Engineer: The target is a CopG family ribbon-helix-helix protein from Aeromonas: MKLSTKQIRLHKLAILLCDGAEVKSERIMAELECSAPTFTRTLREFKEEYGAEVAYKKASQSYVLINKGVIISQDIEQMKQRLLENKKENNNVVNIAKPQKKSISVSIDFKLSKQLNKVAMELNATRSEIIEVLIRNFGSKEQLSKIFEDAA

The starting binder is a nanobody: QVQLVESGGGLVQAGGSLRLSCAASGFTGRIMIFHWYRQAPGKEREWVAAINVSDGSTHYADSVKGRFTISRDNAKNTVYLQMNSLKPEDTAVYYCNVIEKPPPEEYEDYWGQGTQVTVSS

Predicted complex (target, then binder):
Amino acid sequence: MKLSTKQIRLHKLAILLCDGAEVKSERIMAELECSAPTFTRTLREFKEEYGAEVAYKKASQSYVLINKGVIISQDIEQMKQRLLENKKENNNVVNIAKPQKKSISVSIDFKLSKQLNKVAMELNATRSEIIEVLIRNFGSKEQLSKIFEDAA
Amino acid sequence: QVQLVESGGGLVQAGGSLRLSCAASGFTGRIMIFHWYRQAPGKEREWVAAINVSDGSTHYADSVKGRFTISRDNAKNTVYLQMNSLKPEDTAVYYCNVIEKPPPEEYEDYWGQGTQVTVSS
Repeated sequence: MKLSTKQIRLHKLAILLCDGAEVKSERIMAELECSAPTFTRTLREFKEEYGAEVAYKKASQSYVLINKGVIISQDIEQMKQRLLENKKENNNVVNIAKPQKKSISVSIDFKLSKQLNKVAMELNATRSEIIEVLIRNFGSKEQLSKIFEDAA
Repeated sequence: QVQLVESGGGLVQAGGSLRLSCAASGFTGRIMIFHWYRQAPGKEREWVAAINVSDGSTHYADSVKGRFTISRDNAKNTVYLQMNSLKPEDTAVYYCNVIEKPPPEEYEDYWGQGTQVTVSS
């Protein structure tokens, strides 16, 4: 079963915190590959999903799992396995070469830029993720040709 | 003021045992979790063990599992680290750390001054 982006982040967070060691916020965000706002929301979801309690240590900028809630050791092992299976599946689909993000520069209308930012914020996604979804779903020559015809 | 007083460090031969103690006092809220950390010369501070006060669960770094045991005196806010089968690699300053939940509801952590453990070969 393919994991959603939210499920991947929740599994990674549980695995990072499960042994009770403190984990720096920078390391968590790096492992989850997310922004600070996304991490904050993931932490809230983690607490709600599992009934967990997490402390923030201000001086070390670190997080410590205080109460596991409903998480047991078997759940952690299952999460590790699900992440490994999901990684292999994604590698088989997208791992043709050394895949990298590529920076591009575009100029777009100011109103569309504001709309892009608003949608990204409402969906708790990056602008790049929104653009990628749009291209994936609406970026074919056939689709775009029809849209250009209708707009004319 | 929360104060942590560590004791029990010293010099011991490899294969020997030591028991560290950490007494916490002066807290205004609920103590949530005790940690032991250690720092060897020239290395970053390393987490060693934890005991959760609410459910008594314990957790250990892989490097000490099976050799070290963290425990707590239920009647006192004192935590212990029983260190068995000590190795020269266990030589470090050992620090007690506690997380408190004082009113109104932000977690605070406190550190002891540390106690030296030296394991000779």

How does it sit?

Analyst: It has no reliable placement on the target. All structures and outcomes here are computed predictions, untested by experiment. Numbering runs sequentially along each chain, not by an antibody scheme, and each round is compared with the reference, the best design so far.

Engineer: Consider I33T+K101A, in the binder's CDR1 and CDR3 loops, with no established contacts. Does it raise, lower, or preserve predicted binding?

Analyst: It lowers it. The binder remains unsettled, so contacts cannot explain why.

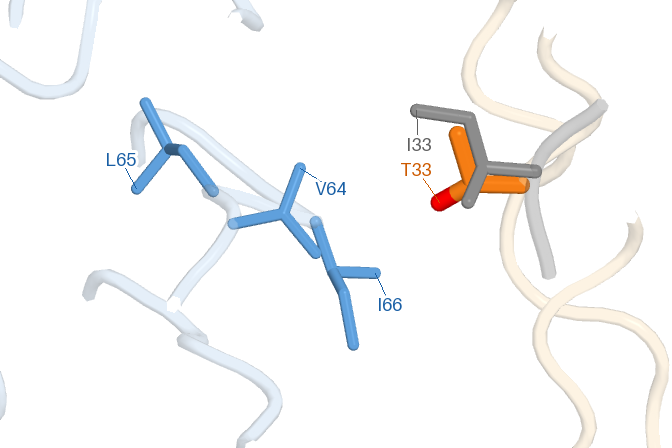
I33T near target Val64, Leu65 and Ile66, with the old side chain gray, the new one orange and target residues blue. In every panel, a dashed line is a polar contact in that particular model; some don't hold up in repeat predictions, and the text doesn't count them.

Engineer: Does Y107G+D109N, at two CDR3 positions without known partners, do anything to binding?

Analyst: Yes, it weakens predicted binding. A ring and a negative charge go, but there is no dependable pose to interpret.

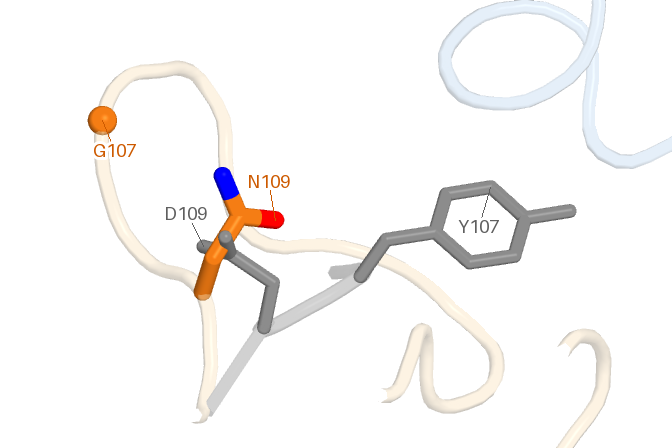
Y107G+D109N, with the old binder laid onto the new pose and no target residue close enough to draw.

Engineer: Would Y107F+D109N likely compromise the binder's hold?

Analyst: Yes, the modelled hold weakens. Keeping the ring does not rescue the pair, and the placement stays uncertain.

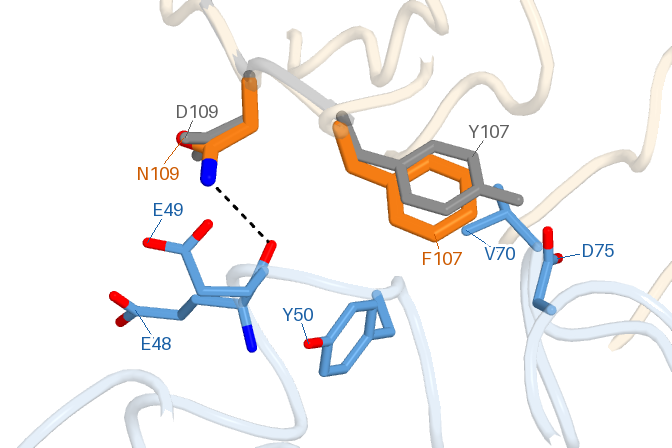
Y107F+D109N near target Glu48, Glu49 and Tyr50, with the old binder laid onto the new pose.

Engineer: Consider Y107R+D109S. Does binding rise, fall, or stay level?

Analyst: It is predicted to fall. The loop becomes more positive but finds no clear site.

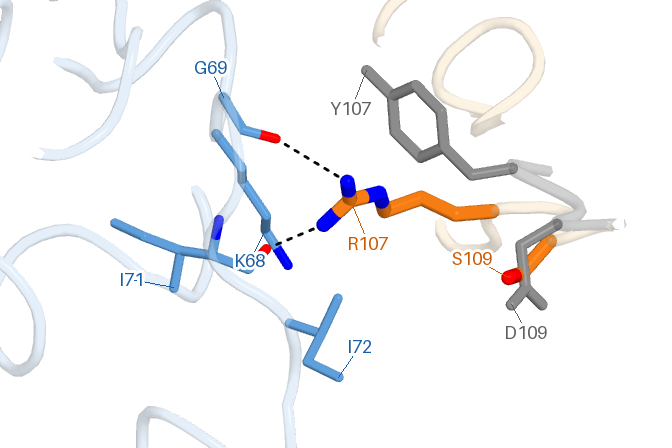
Y107R+D109S near target Lys68, Ile71 and Ile72, with the old binder overlaid on the new pose.

Engineer: Does Y107K+D109G affect binding at all?

Analyst: Yes, predicted binding weakens, again without a trustworthy pose to explain it. The starting design remains the reference.

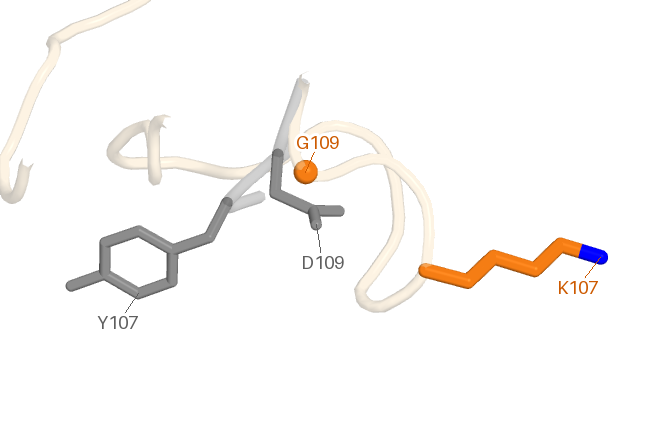
Y107K+D109G, with the old binder overlaid on the new pose and no target residue within drawing range.

Engineer: Would N52L+P102V, at CDR2 and CDR3 positions with no defined contacts, compromise the hold?

Analyst: Unlikely; the predicted hold tightens greatly, and this becomes the reference. The binder now settles, with its Leu52 against target Lys68, while its Val102 makes no consistent contact. Leucine may suit the hydrocarbon stretch of that lysine, but removing proline could also reshape CDR3, so neither edit gets sole credit.

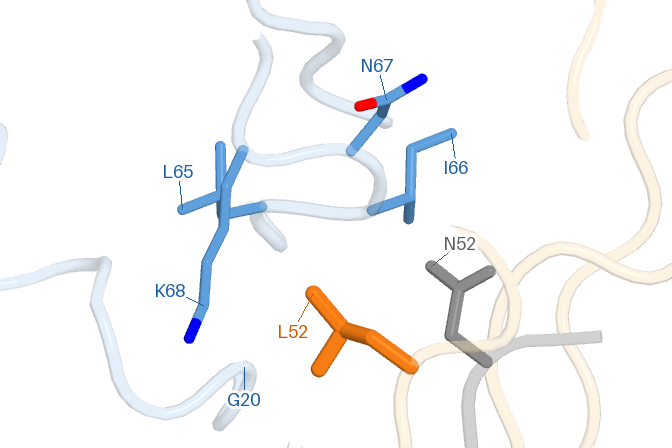
N52L near target Gly20, Ile66, Asn67 and Lys68.

Engineer: In CDR2, binder Ser54 grazes target Ile66, Asn67 and Lys68, and binder Asp55 forms a salt bridge with that lysine. Does S54W+D55N do anything to binding?

Analyst: Yes, it weakens predicted binding sharply, and the pose becomes uncertain. Neutral asparagine cannot keep the charge pair, a plausible cause, though tryptophan's bulk may contribute.

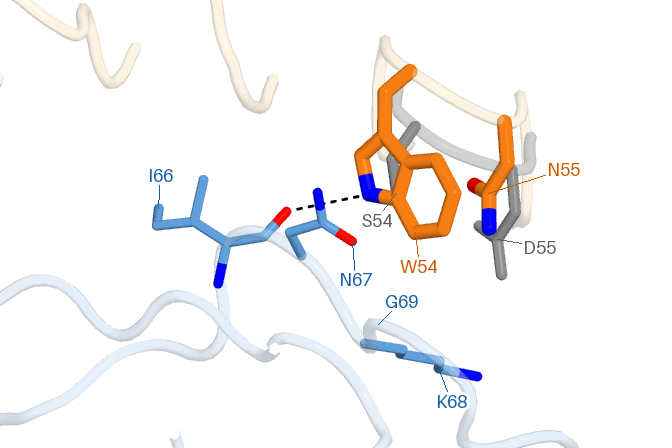
S54W+D55N near target Ile66, Asn67 and Lys68.

Engineer: Would S54Y+S57L compromise the hold? Besides that lightly touching Ser54, it replaces binder Ser57, which hydrogen-bonds to target Lys68.

Analyst: Yes, the predicted loss is large. Binder Tyr54 rests on target Asn67, but binder Leu57 only brushes target Lys68, and binder Ile99 loses its packing against target Ile66. The larger side chains may shift the whole binder.

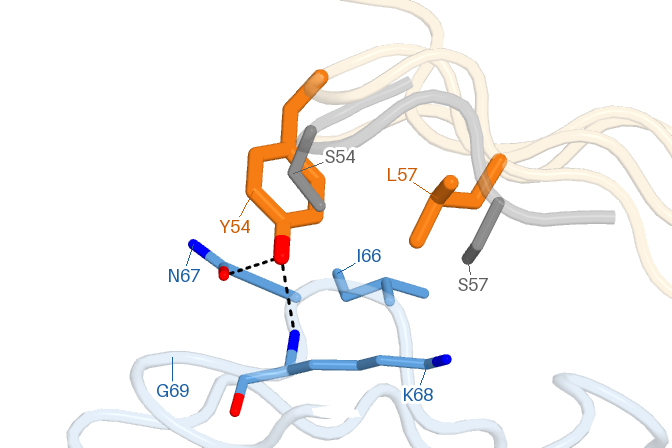
S54Y+S57L near target Ile66, Asn67 and Lys68.

Engineer: Consider I99Q+Y107L in CDR3. Both old residues lie against target Ala55 and Ile66, and binder Ile99 also meets target Lys57 and Val64. Does it raise, lower, or preserve binding?

Analyst: It lowers predicted binding greatly, leaving no reliable pose. A polar glutamine and the loss of a broad ring probably leave this hydrophobic patch on the target's strands poorly covered.

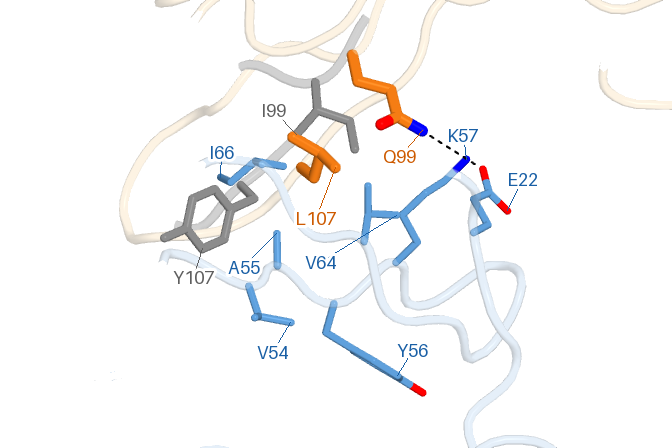
I99Q+Y107L near target Ala55, Lys57, Val64 and Ile66.

Engineer: In CDR1, binder Met32 touches target Ile66, and binder Ile33 touches target Gly20 and Ile66. Does M32K+I33S change binding at all?

Analyst: Yes, it strengthens predicted binding and becomes the reference. Binder Lys32 keeps the packing and adds a salt bridge to target Glu53, while binder Ser33 just skims target Ile66. Lysine plausibly suits a greasy spot beside an acid, though the edits are not separated.

Elsewhere, binder Tyr37 gains a hydrogen bond to target Lys57, binder Trp47 meets target Gly20, and binder Leu52 moves from target Lys68 to Ile66. Binder His35 and Ser57 lose their hydrogen bonds to the target's Gly20 backbone and Lys68, respectively.

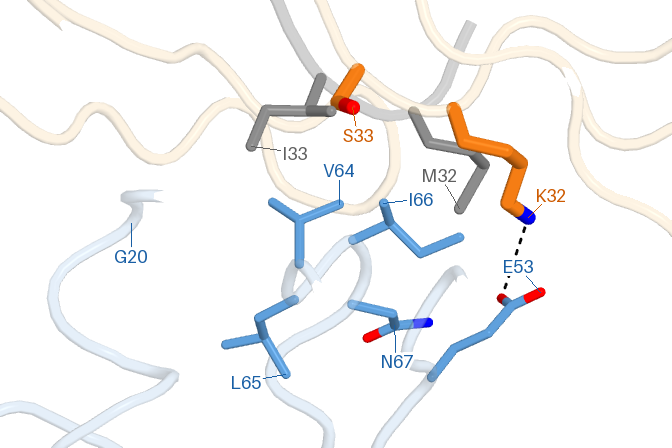
M32K+I33S near target Gly20, Glu53 and Ile66.

Engineer: Binder His59 in CDR2 rests on target Asp19 and Gly20, while binder Pro103 in CDR3 has no regular partner. Would H59Y+P103G compromise the hold?

Analyst: Unlikely; the modelled hold tightens, and both edits join the reference. Binder Tyr59 covers target Cys18 as well as Asp19 and Gly20. Binder Gly103 has no lasting contact, but nearby Glu105 gains a salt bridge to target Lys47. Binder Leu52 and Ser57 also settle against target Asn67 and Lys68, respectively. The larger ring may cover the target loop better, and glycine may let CDR3 reach farther.

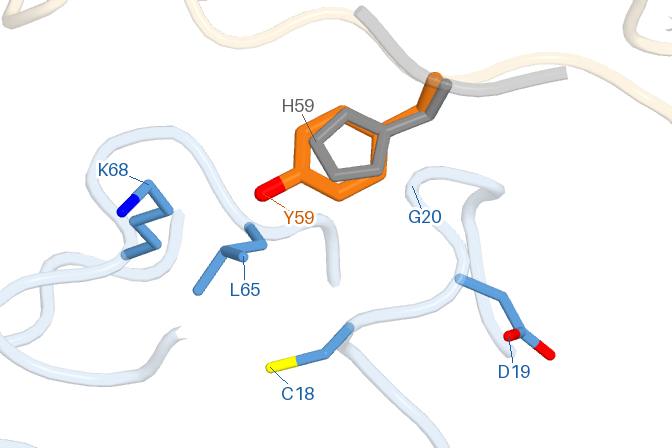
H59Y near target Cys18, Asp19 and Gly20.

Engineer: Consider A50L+D55E in CDR2. Binder Ala50 grazes target Gly20, and binder Asp55 pairs with target Lys68. Does binding rise, fall, or stay level?

Analyst: It is predicted to fall steeply. Binder Leu50 presses on target Gly20, and binder Glu55 touches target Lys68 without a salt bridge. Binder Leu52 and Ser54 lose their packing with target Asn67, and binder Ile99 trades target Ile66 for Lys57. Longer side chains may upset the spacing even though the charge is retained.

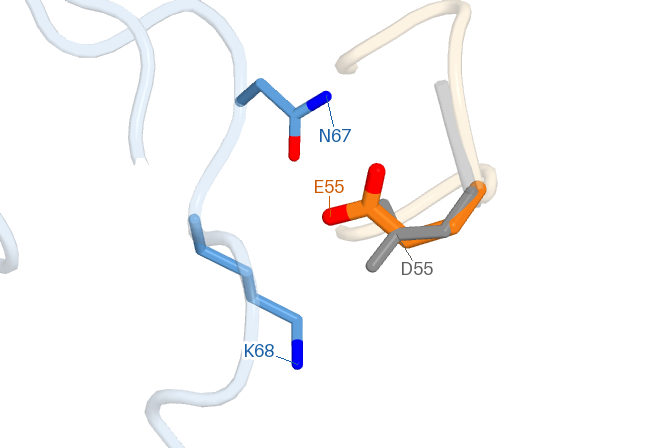
D55E near target Asn67 and Lys68.

Engineer: Binder Ser54 sits against target Asn67, and binder Asn97 in CDR3 hydrogen-bonds to target Lys57. Does S54N+N97P do anything to binding?

Analyst: Yes, predicted binding is much weaker. Binder Asn54 adds a hydrogen bond to target Asn67, but target Lys57 loses its bonds to binder positions 97 and 37. Proline lacks asparagine's amide and constrains the backbone, which may outweigh the added bond.

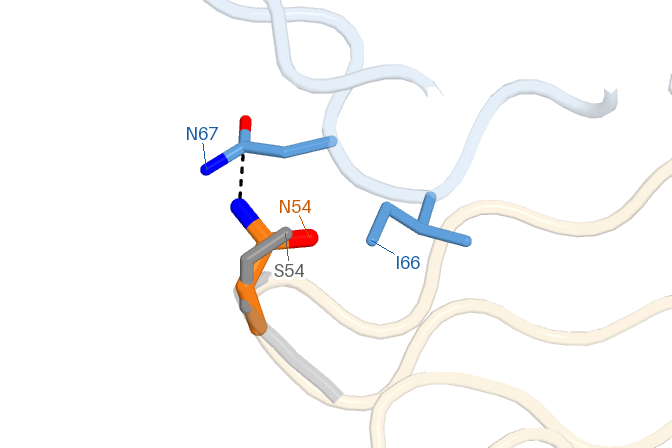
S54N near target Ile66 and Asn67.

Engineer: Binder Ser33 skims target Ile66, and binder Tyr59 covers target Cys18 through Gly20. Would S33G+Y59K compromise the hold?

Analyst: Yes, the hold is expected to weaken. Binder Gly33 makes no stable contact, and binder Lys59 keeps target Asp19 and Gly20 but misses Cys18, with no salt bridge in return. Binder Leu52 and Ser57 also slip off target Asn67 and Lys68. A slender chain may cover this loop less well than a ring.

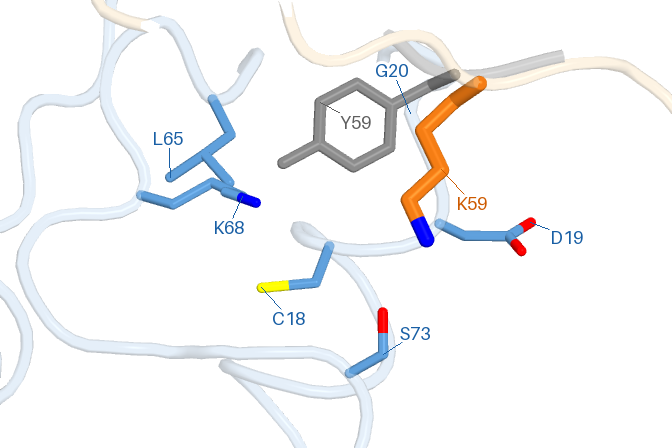
Y59K near target Cys18, Asp19 and Gly20.

Engineer: Consider S33G+S54L, replacing the binder serines beside target Ile66 and Asn67. Does it raise, lower, or preserve binding?

Analyst: It roughly preserves predicted binding, so the reference stays. Binder Gly33 again lacks a partner, binder Leu54 keeps the contact with target Asn67, and binder Leu52 shifts from that asparagine to target Leu65. Unless the edits offset each other, both are tolerated, pointing to Y59K as the likelier cost in the previous round.

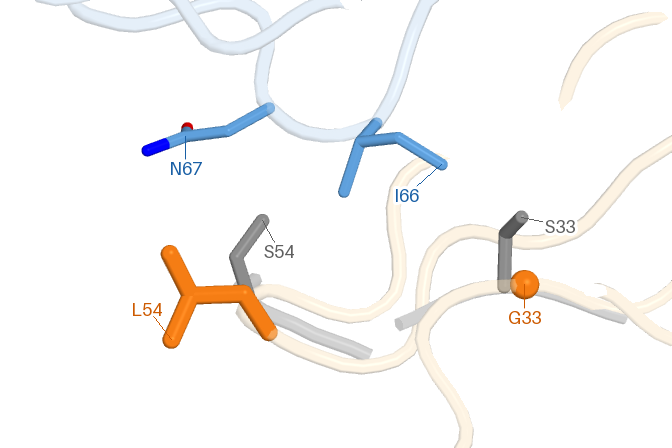
S33G+S54L near target Ile66 and Asn67.

Engineer: Binder Leu52 lies against target Ile66 and Asn67, and binder Tyr59 against target Cys18 through Gly20. Does L52F+Y59M affect binding at all?

Analyst: Yes, it weakens predicted binding greatly. Binder Phe52 meets target Leu65, Ile66 and Lys68, while binder Met59 keeps the loop contacts and also reaches that lysine. Binder Ser33 closes on target Ile66, and binder Ser54 swaps packing for a hydrogen bond with target Asn67. However, target Lys68 loses its salt bridge to binder Asp55 and its packing with binder Ser57. Crowding around the lysine may cost more than the added contacts return.

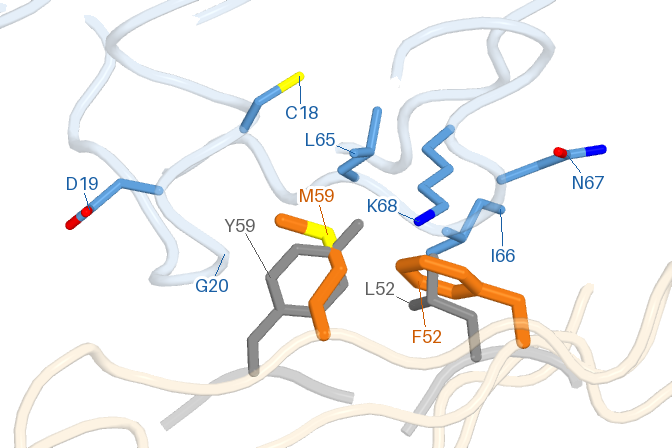
L52F+Y59M near target Cys18 through Gly20 and Leu65 through Lys68.

Engineer: Which design is best overall?

Analyst: The one carrying M32K+I33S+N52L+H59Y+P102V+P103G, which has a confidently modelled interface and is predicted to bind far better than the start.

Its sequence is: QVQLVESGGGLVQAGGSLRLSCAASGFTGRIKSFHWYRQAPGKEREWVAAILVSDGSTYYADSVKGRFTISRDNAKNTVYLQMNSLKPEDTAVYYCNVIEKVGPEEYEDYWGQGTQVTVSS

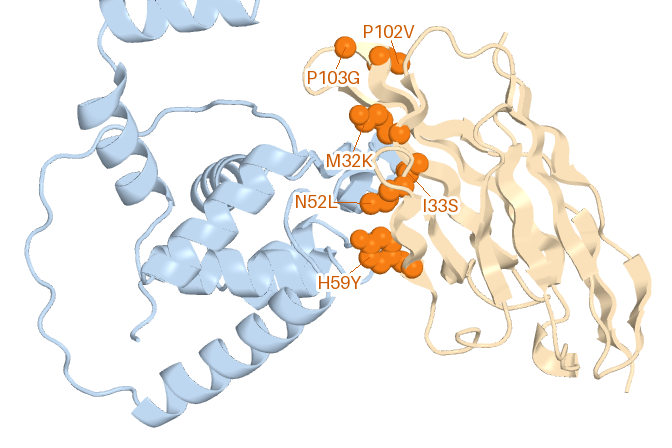
The whole final complex, with the target pale blue, the binder pale orange and side chains that differ from the start as orange spheres.

Engineer: What does this target want from a binder?

Analyst: The predictions favor a hydrophobic center ringed by complementary charges. Binder Ile99 and Tyr107 cover target Ala55 and Ile66, with binder Leu52 and Lys32 also against that isoleucine. The target loop from Cys18 to Ala21 takes aromatic side chains, binder Tyr59 and framework Trp47.

Around them, target Glu53 pairs with binder Lys32 and Lys101. Target Lys68, Lys47 and Lys57 take the binder acids Asp55, Glu105 and Asp109, respectively, and that last lysine also hydrogen-bonds to binder Tyr37 and Asn97.

Binder positions 33 and 54 seem to allow some variation. The predictions disfavor replacing binder Asp55, adding bulk around target Lys68, making the central patch more polar, or putting proline at binder position 97 or lysine at 59. Because the edits come in pairs, each single-position preference remains an inference.